The target was a toxin from Actinomycetes, possibly a single domain of the full protein. Its binding site lay across several strands and neighbouring loops, with hydrophobic patches set among acidic and basic side chains. Structures and outcomes here all came from a structure prediction model, so the effects on binding are plausible guesses and were never measured.

Target sequence: MSDEDTLATAGNPSVSGPLDDENPQRQLRIGFDTQARLLETVVLVWDDGTEEVIHAMKCRPRYLGLLD

Starting binder, an 80-residue minibinder: GNIPPNKLIRFNLSKDITVTIHQSKKRVDLYVVDSDLDNLLEAEYPKGKITVEYKGLSQKFVDKVMKEFYKQIEEFKKEQ

Structure prediction before any mutation:
């Protein structure tokens, strides 16, 4: 998986939500990559709006309920 | 307090296996994925959980990763 695919997934999530209230904040973002695979990503979001994708994986079944 | 602001460690266990350890103010997280983004191992402190998937990740590789993860937890504890 290229960094371009992970950035695209994290930039256009189907579902997103905070994992904490820190700075940077961890956000869980679930969305499709450029190959239409459903990915689960963890993104760090700083208060100045800077973002960094730190983790990406195929979306786990336990989060599929969030898409319903 | 909040001694470490944000620490991210990433390295390859092999050419196809990437390890990420992220330390925030309150926790340390471990992520291990292969090049196809299969989730191979996951853990967190203080409420650790371990997901070990299977295929291609030997116990020896798990032991090496967990050793580094525990090392980072010990450093985190010193700053608490």
């Amino acid at each position: 998986m290229s960094d371009e695919d992970t950035l695209a997934t994290a930039g256009n999530p189907s579902v997103s939500g905070p994992l904490d209230d820190e700075n940077p904040q961890r956000q869980l973002r679930i969305g499709f990559d450029t190959q239409a695979r459903l990915l689960e990503t963890v993104v760090l979001v700083w208060d100045d709006g800077t973002e960094e994708v730190i983790h990406a994986m195929k979306c786990r079944p336990r989060y599929l309920g969030l898409l319903d | 307090g909040n001694i470490p602001p944000n620490k991210l460690i990433r390295f390859n266990l092999s050419k196809d296996i990437t390890v990420t350890i992220h330390q925030s103010k309150k926790r340390v997280d471990l992520y291990v994925v292969d090049s196809d983004l299969d989730n191979l191992l996951e853990a967190e402190y203080p409420k650790g959980k371990i997901t070990v998937e299977y295929k291609g990740l030997s116990q020896k590789f798990v032991d090496k990763v967990m050793k580094e993860f525990y090392k980072q937890i010990e450093e985190f504890k010193k700053e608490q």

At the start, binder L8 and H22 lay against target I54, binder Y31 against target V42 and H55, and binder L37 against a patch including target M1 and M57. Salt bridges reached target R26, K58 and R60. Each candidate was made from the incumbent, the best design so far, and compared with it. Below, residues belong to the binder unless marked as the target's.

## Candidate 1

K25A, K26D, Y31H and D38S made the binder far less likely to bind, by the model, and the starting design stayed. No reliable pose emerged. Strand residue Y31 had covered target V42 and H55, and loop residue D38 had paired with target K58. Histidine offers less hydrophobic surface and serine no charge, while K26D put an acid near target E22. Any of these could have contributed.

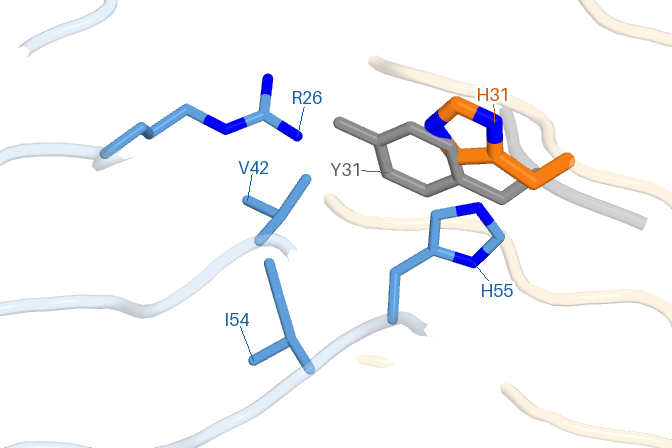
Y31H with target R26, V42, I54 and H55; in close-ups the old side chain is gray, the new one orange and target residues blue. Here and below, any dashes link polar atoms that lie close in one sampled model; the text goes by what most predictions agree on, which may be fewer bonds.

## Candidate 2

With N6D, K25R, D36E and E42D, the modelled interface deteriorated sharply, leaving the incumbent in place. The model could not settle on a binding position. N6 had rested on target P24, a nonpolar ring with little to offer a charge. Shortening E42 may also have strained its salt bridge with target R60. K25 and D36 had only grazed the target.

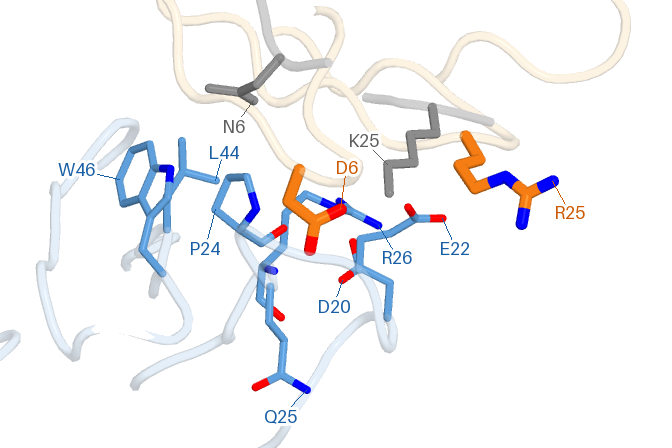
N6D and K25R overlaid on the earlier pose, near target E22, P24 and R26.

## Candidate 3

N6H, H22W and D29N strengthened the modelled interaction, and this candidate became the incumbent. On the second strand, W22 kept the histidine's contacts with target R26, L44 and I54 and extended to target P24, which position 6 released. The larger indole plausibly covered this surface better.

N29 gave up the aspartate's salt bridge and only brushed target R26. Elsewhere, K26 and R27 paired with target D21 and E22, respectively, and V33 settled against target H55. The gain could not be assigned to any one mutation.

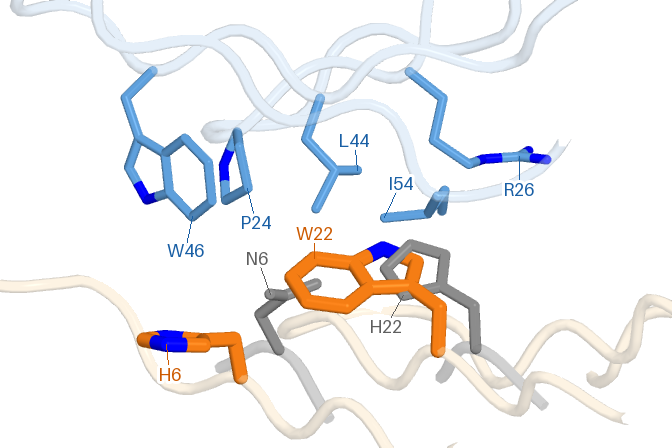
H22W and N6H with target P24, R26, L44 and I54.

## Candidate 4

After D36W, L37W and T51Q, the modelled interaction was much weaker, with no dependable pose, and the mutations were dropped. Loop residue L37 had nestled against target M1, L39 and M57 while its backbone hydrogen-bonded to that of target K58. Adjacent tryptophans may have been too bulky for this arrangement. D36 and T51 had made only marginal contact.

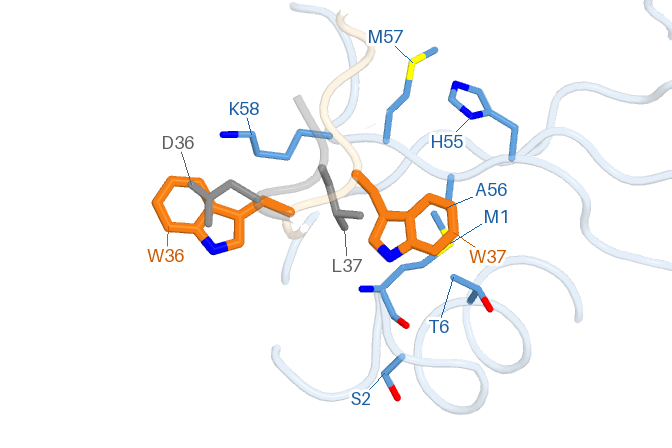
L37W and D36W overlaid on the earlier pose, near target M1, M57 and K58.

## Candidate 5

V32S, V33L, L37K and D38E left binding much less likely, by the model, and were discarded. The complex had no trustworthy geometry. Lysine at 37 would bring a positive charge into a hydrophobic patch beside target K58, a plausible cost. The set also enlarged V33, which had lain on target H55, and lengthened the acid paired with target K58.

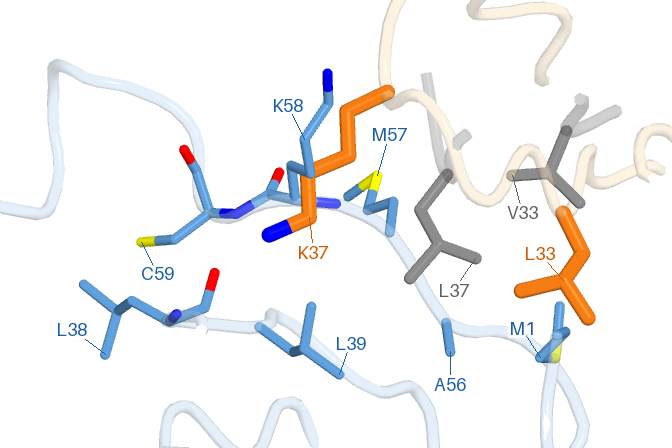
L37K and V33L overlaid on the earlier pose, near target M1, L39, M57 and K58.

## Candidate 6

The modelled interface deteriorated with P4L, N29E, L37F and T51Y, so the incumbent held. F37 kept the leucine's contacts and also reached target D5 and R37, and E29 restored a salt bridge to target R26. However, position 4 left target N23, S24 and K25 lost their hydrogen bonds to target E22, and K26 parted from target D21. Those loop losses may have outweighed the additions.

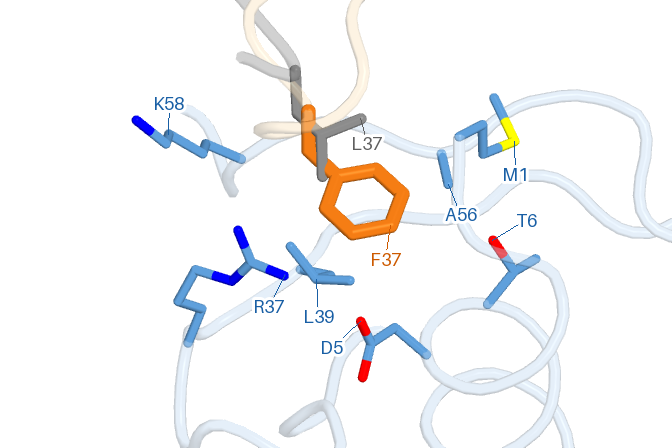
L37F with target M1, D5, R37, L39 and K58.

## Candidate 7

W22H, N29D and D63K weakened the modelled interaction greatly and were not kept. H22 still met target L44 and I54 but lacked the tryptophan's reach to target P24 and R26. D29 regained its bridge to target R26, while E44 lost its own and R27 separated from target E22. Since helix position 63 made no lasting contact, the result suggested that the W22 and N29 pair mattered.

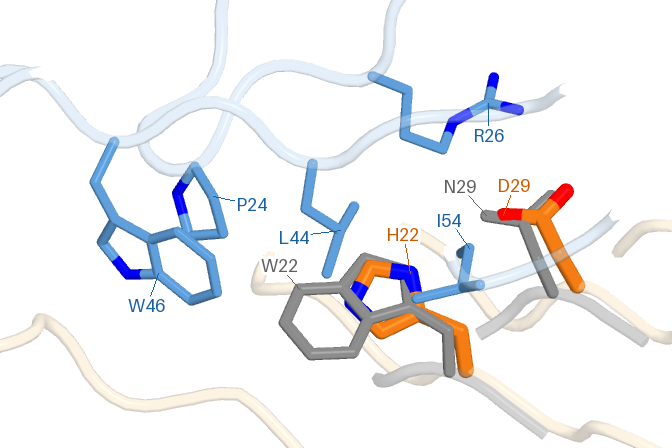
W22H and N29D with target P24, R26, L44 and I54.

## Candidate 8

By the model, a binder carrying T20V, R27K and E53S was far less likely to bind, and the incumbent remained. No pose was convincing. R27 had paired with target E22; lysine keeps the charge but has less reach and fewer hydrogen-bond donors. T20 had only skimmed target I54 and E53 had no stable partner, so the contacts explained the size of the loss poorly.

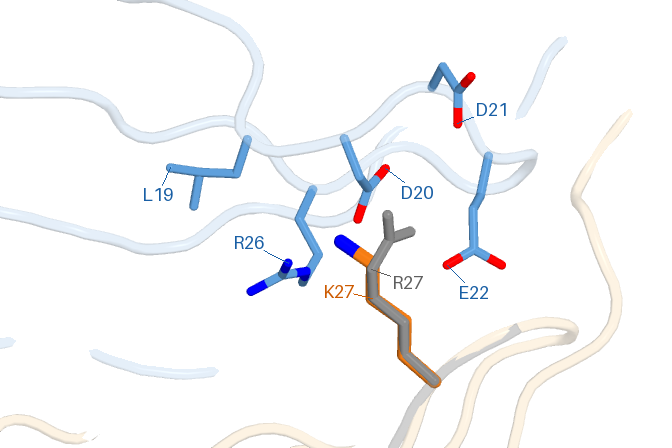
R27K overlaid on the earlier pose, near target D20, D21, E22 and R26.

## Candidate 9

R27Y, N29I and S35A gave a weaker modelled interaction and were set aside. Tyrosine removed a positive charge near target R26, but also the salt bridge to target E22. I29 packed against target R26, and K26 found target E22. Meanwhile S24 and K25 lost their hydrogen bonds to that glutamate, and W22 slipped off target P24. The exchange seemed a poor one for this acidic target loop.

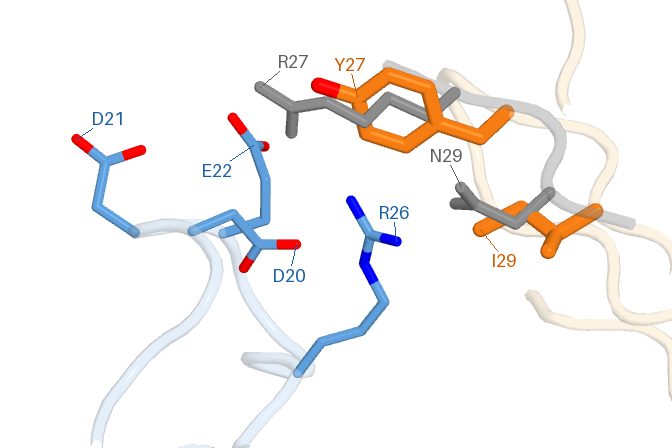
R27Y and N29I with target D20, D21, E22 and R26.

## Candidate 10

Under I3L, P4N, L37D and E44D, the modelled interface deteriorated badly and the pose became uncertain. None was carried forward. Aspartate at 37 put a short, charged side chain where leucine had met target M1, L39 and M57, probably an expensive group to bury. E44D also shortened the strand residue that bridged to target R26, and P4N removed the proline touching target N23.

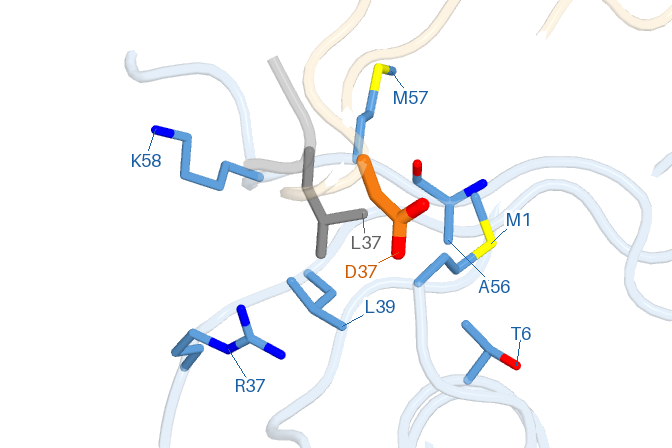
L37D overlaid on the earlier pose, near target M1, L39, M57 and K58.

## Candidate 11

P4S, L40V, P46V and Q59K improved the modelled interface, producing a new incumbent. None of the new side chains held a persistent contact, and S4 gave up the proline's contact with target N23. The unchanged E53, however, now formed salt bridges with target R60 and R62. The effect was presumably indirect, perhaps an adjustment of the binder's strands that brought this acid within reach.

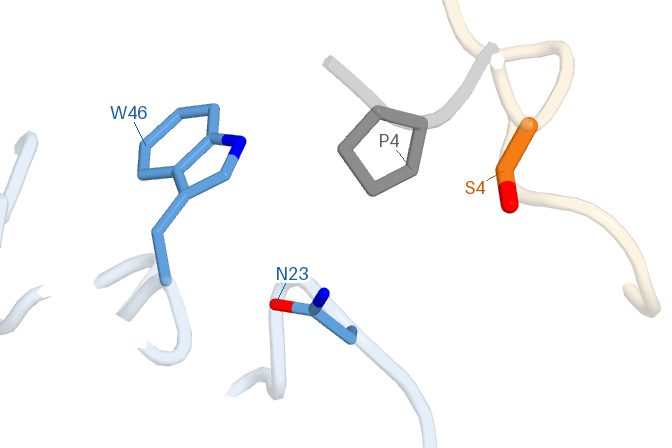
P4S with target N23 and W46.

## Candidate 12

The modelled interaction became far weaker with R10Y, D36N and E44D, and all were rejected. No reliable complex was predicted. R10, on the first strand, had hydrogen-bonded to the backbone of target I54, a contact that a rigid tyrosine might not reproduce. The shorter D44 may also have fallen short of target R26. D36 had been peripheral.

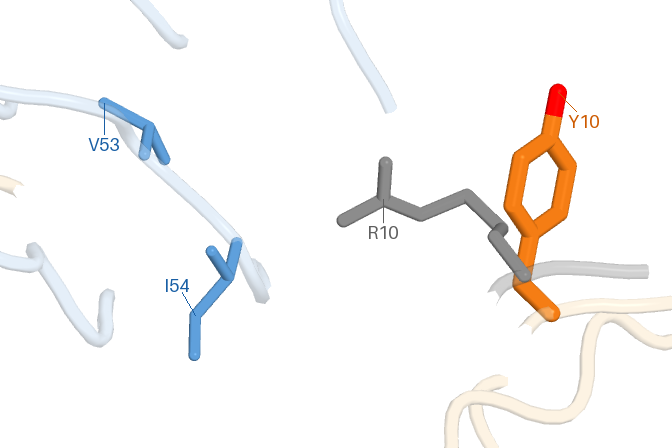
R10Y overlaid on the earlier pose, near target V53 and I54.

## Candidate 13

K26E, Y31R and V33A made binding far less likely, by the model, and the incumbent stood. The binder's placement was unresolved. K26E reversed a charge that had paired with target D21 beside target E22, inviting repulsion. Y31R replaced a ring that had covered target V42 and H55 and hydrogen-bonded to target R26. V33A trimmed the neighbouring contact with target H55.

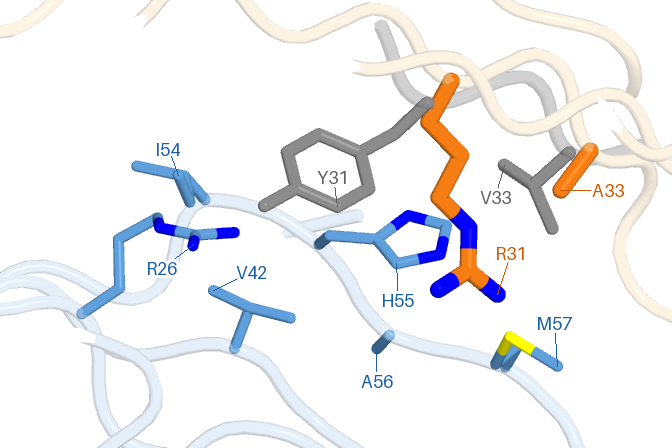
Y31R and V33A overlaid on the earlier pose, near target R26, V42 and H55.

## Candidate 14

Combining R10Y, E42K and E44D caused a steep deterioration of the modelled interface, so the incumbent was retained. Again there was no credible pose. E42K put a positive charge where an acid had paired with target R60. Because R10Y and E44D had already fared badly together in candidate 12, the charge reversal could not be judged separately.

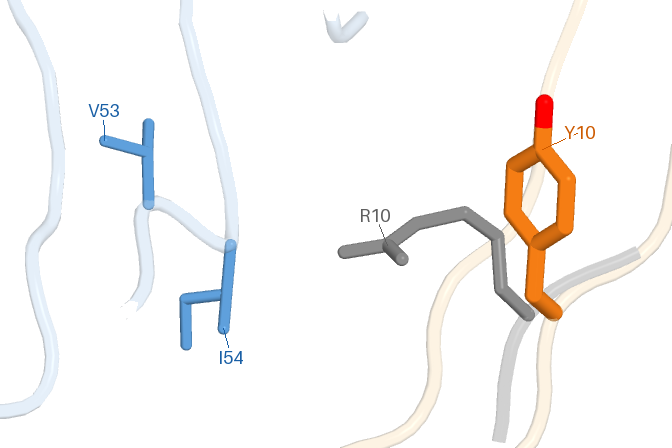
R10Y overlaid on the earlier pose, beside target V53 and I54.

## Candidate 15

S24T, N29D and D36N produced a much weaker modelled interaction and were abandoned. T24 lost the serine's hydrogen bond to target E22, and the backbone bonds from K25 and K26 and the salt bridge from R27 to that residue vanished too. Threonine's extra methyl may have disturbed the loop, although N29D had also accompanied loss of the R27 bridge in candidate 7. Pairing D29 with target R26 did not compensate.

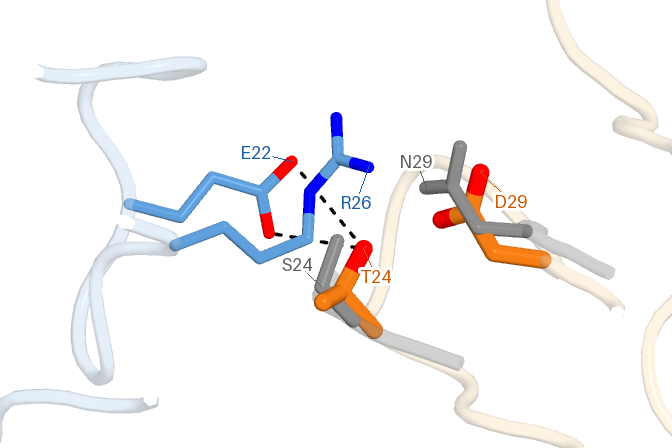
S24T and N29D with target E22 and R26.

## Candidate 16

With I3L, V65A and E68A, the binder was more likely to bind, by the model, and it took over as the incumbent. Neither loop position 3 nor helix positions 65 and 68 engaged the target consistently, before or after. D38 even lost its salt bridge to target K58, though it still lay against that residue. Alanine generally suits helices, but the contacts did not explain the gain.

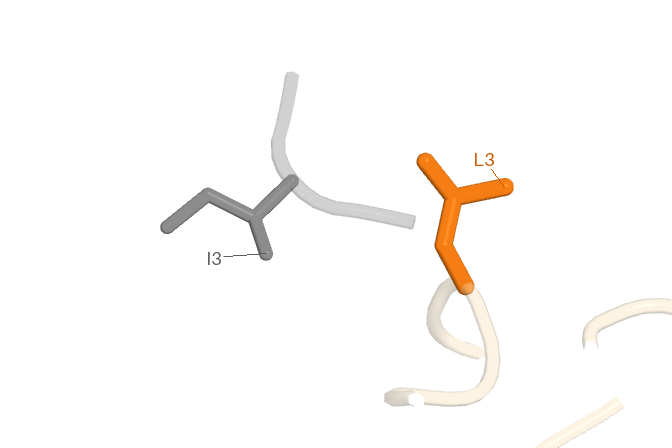
I3L with the old binder overlaid on the new pose, and no target residue close enough to draw.

## Candidate 17

R27K, V33H and D38L sharply weakened the modelled interaction, and the incumbent was unchanged. The model found no settled pose. Lysine again replaced the arginine paired with target E22, histidine put a bulkier, polar ring against target H55, and leucine removed the acid beside target K58. Each was a plausible cost, but none was isolated.

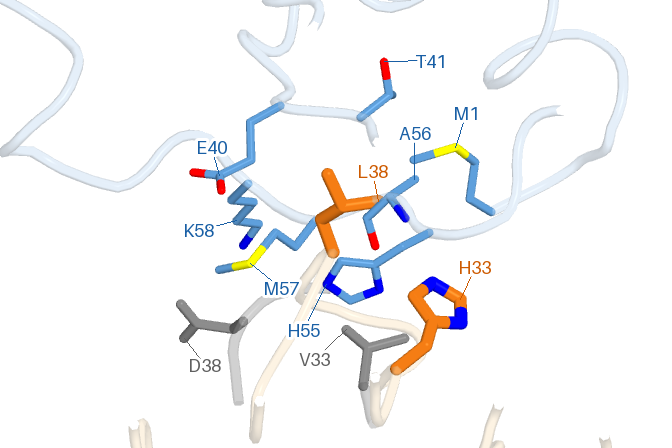
V33H and D38L overlaid on the earlier pose, near target H55, M57 and K58.

## Candidate 18

The modelled interface deteriorated greatly with R10S, R27Y and D38E, which were not adopted. S10 lost the arginine's hydrogen bond to the backbone of target I54. Y27 lay against target D20 and E22 but could form no salt bridge. E38 restored the bridge to target K58, and V33 and N39 met target M57, yet N29, Y31 and V40 each lost a packing contact. Giving up both arginines probably cost more than was gained.

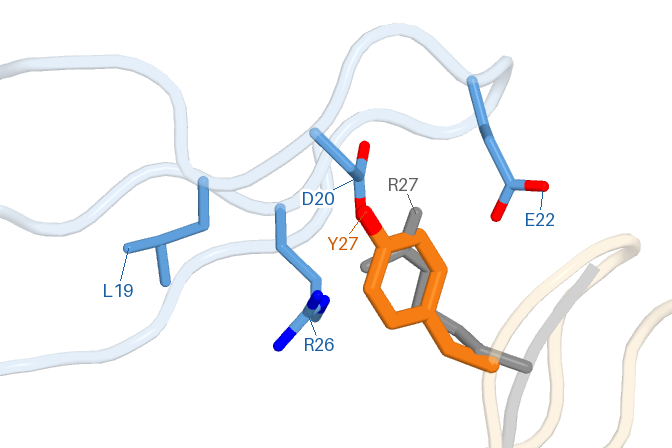
R27Y with target L19, D20, E22 and R26.

## The final design

Candidate 16 was the best overall, with a confidently predicted interface, and was far more likely to bind than the starting design, by the model. It carried I3L, P4S, N6H, H22W, D29N, L40V, P46V, Q59K, V65A and E68A.

Final binder: GNLSPHKLIRFNLSKDITVTIWQSKKRVNLYVVDSDLDNVLEAEYVKGKITVEYKGLSKKFVDKAMKAFYKQIEEFKKEQ

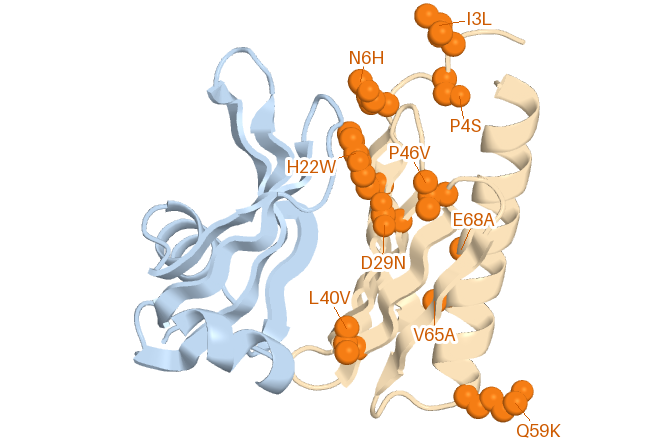
The final complex, with the target pale blue, the binder pale orange and side chains differing from the start as orange spheres.

## What the target wanted

The predictions favored hydrophobic cover over the target's strands: W22 across target P24, R26, L44 and I54, L8 on target I54, and Y31 and V33 around target H55. Leucine suited position 37, against target M1 and M57, with its backbone bonded to target K58. R10 and T20 supplied hydrogen bonds to the backbone of target I54.

Around that core, they favored complementary charges. The loop of S24, K25, K26 and R27 offered hydrogen-bond donors and positive side chains to target D21 and E22. Glutamates met the target's arginines, with E44 at target R26, E42 at target R60, and E53 at target R60 and R62.

The predictions disfavored sets that put a charge or a large ring at 37, an acid at 26 or 29, or shorter acids at 42 and 44, as well as those replacing R10, W22, R27 or Y31. Extra salt bridges did not rescue candidates that lost their hold on target E22. Because mutations always came in groups, these preferences remained inferences about the individual positions.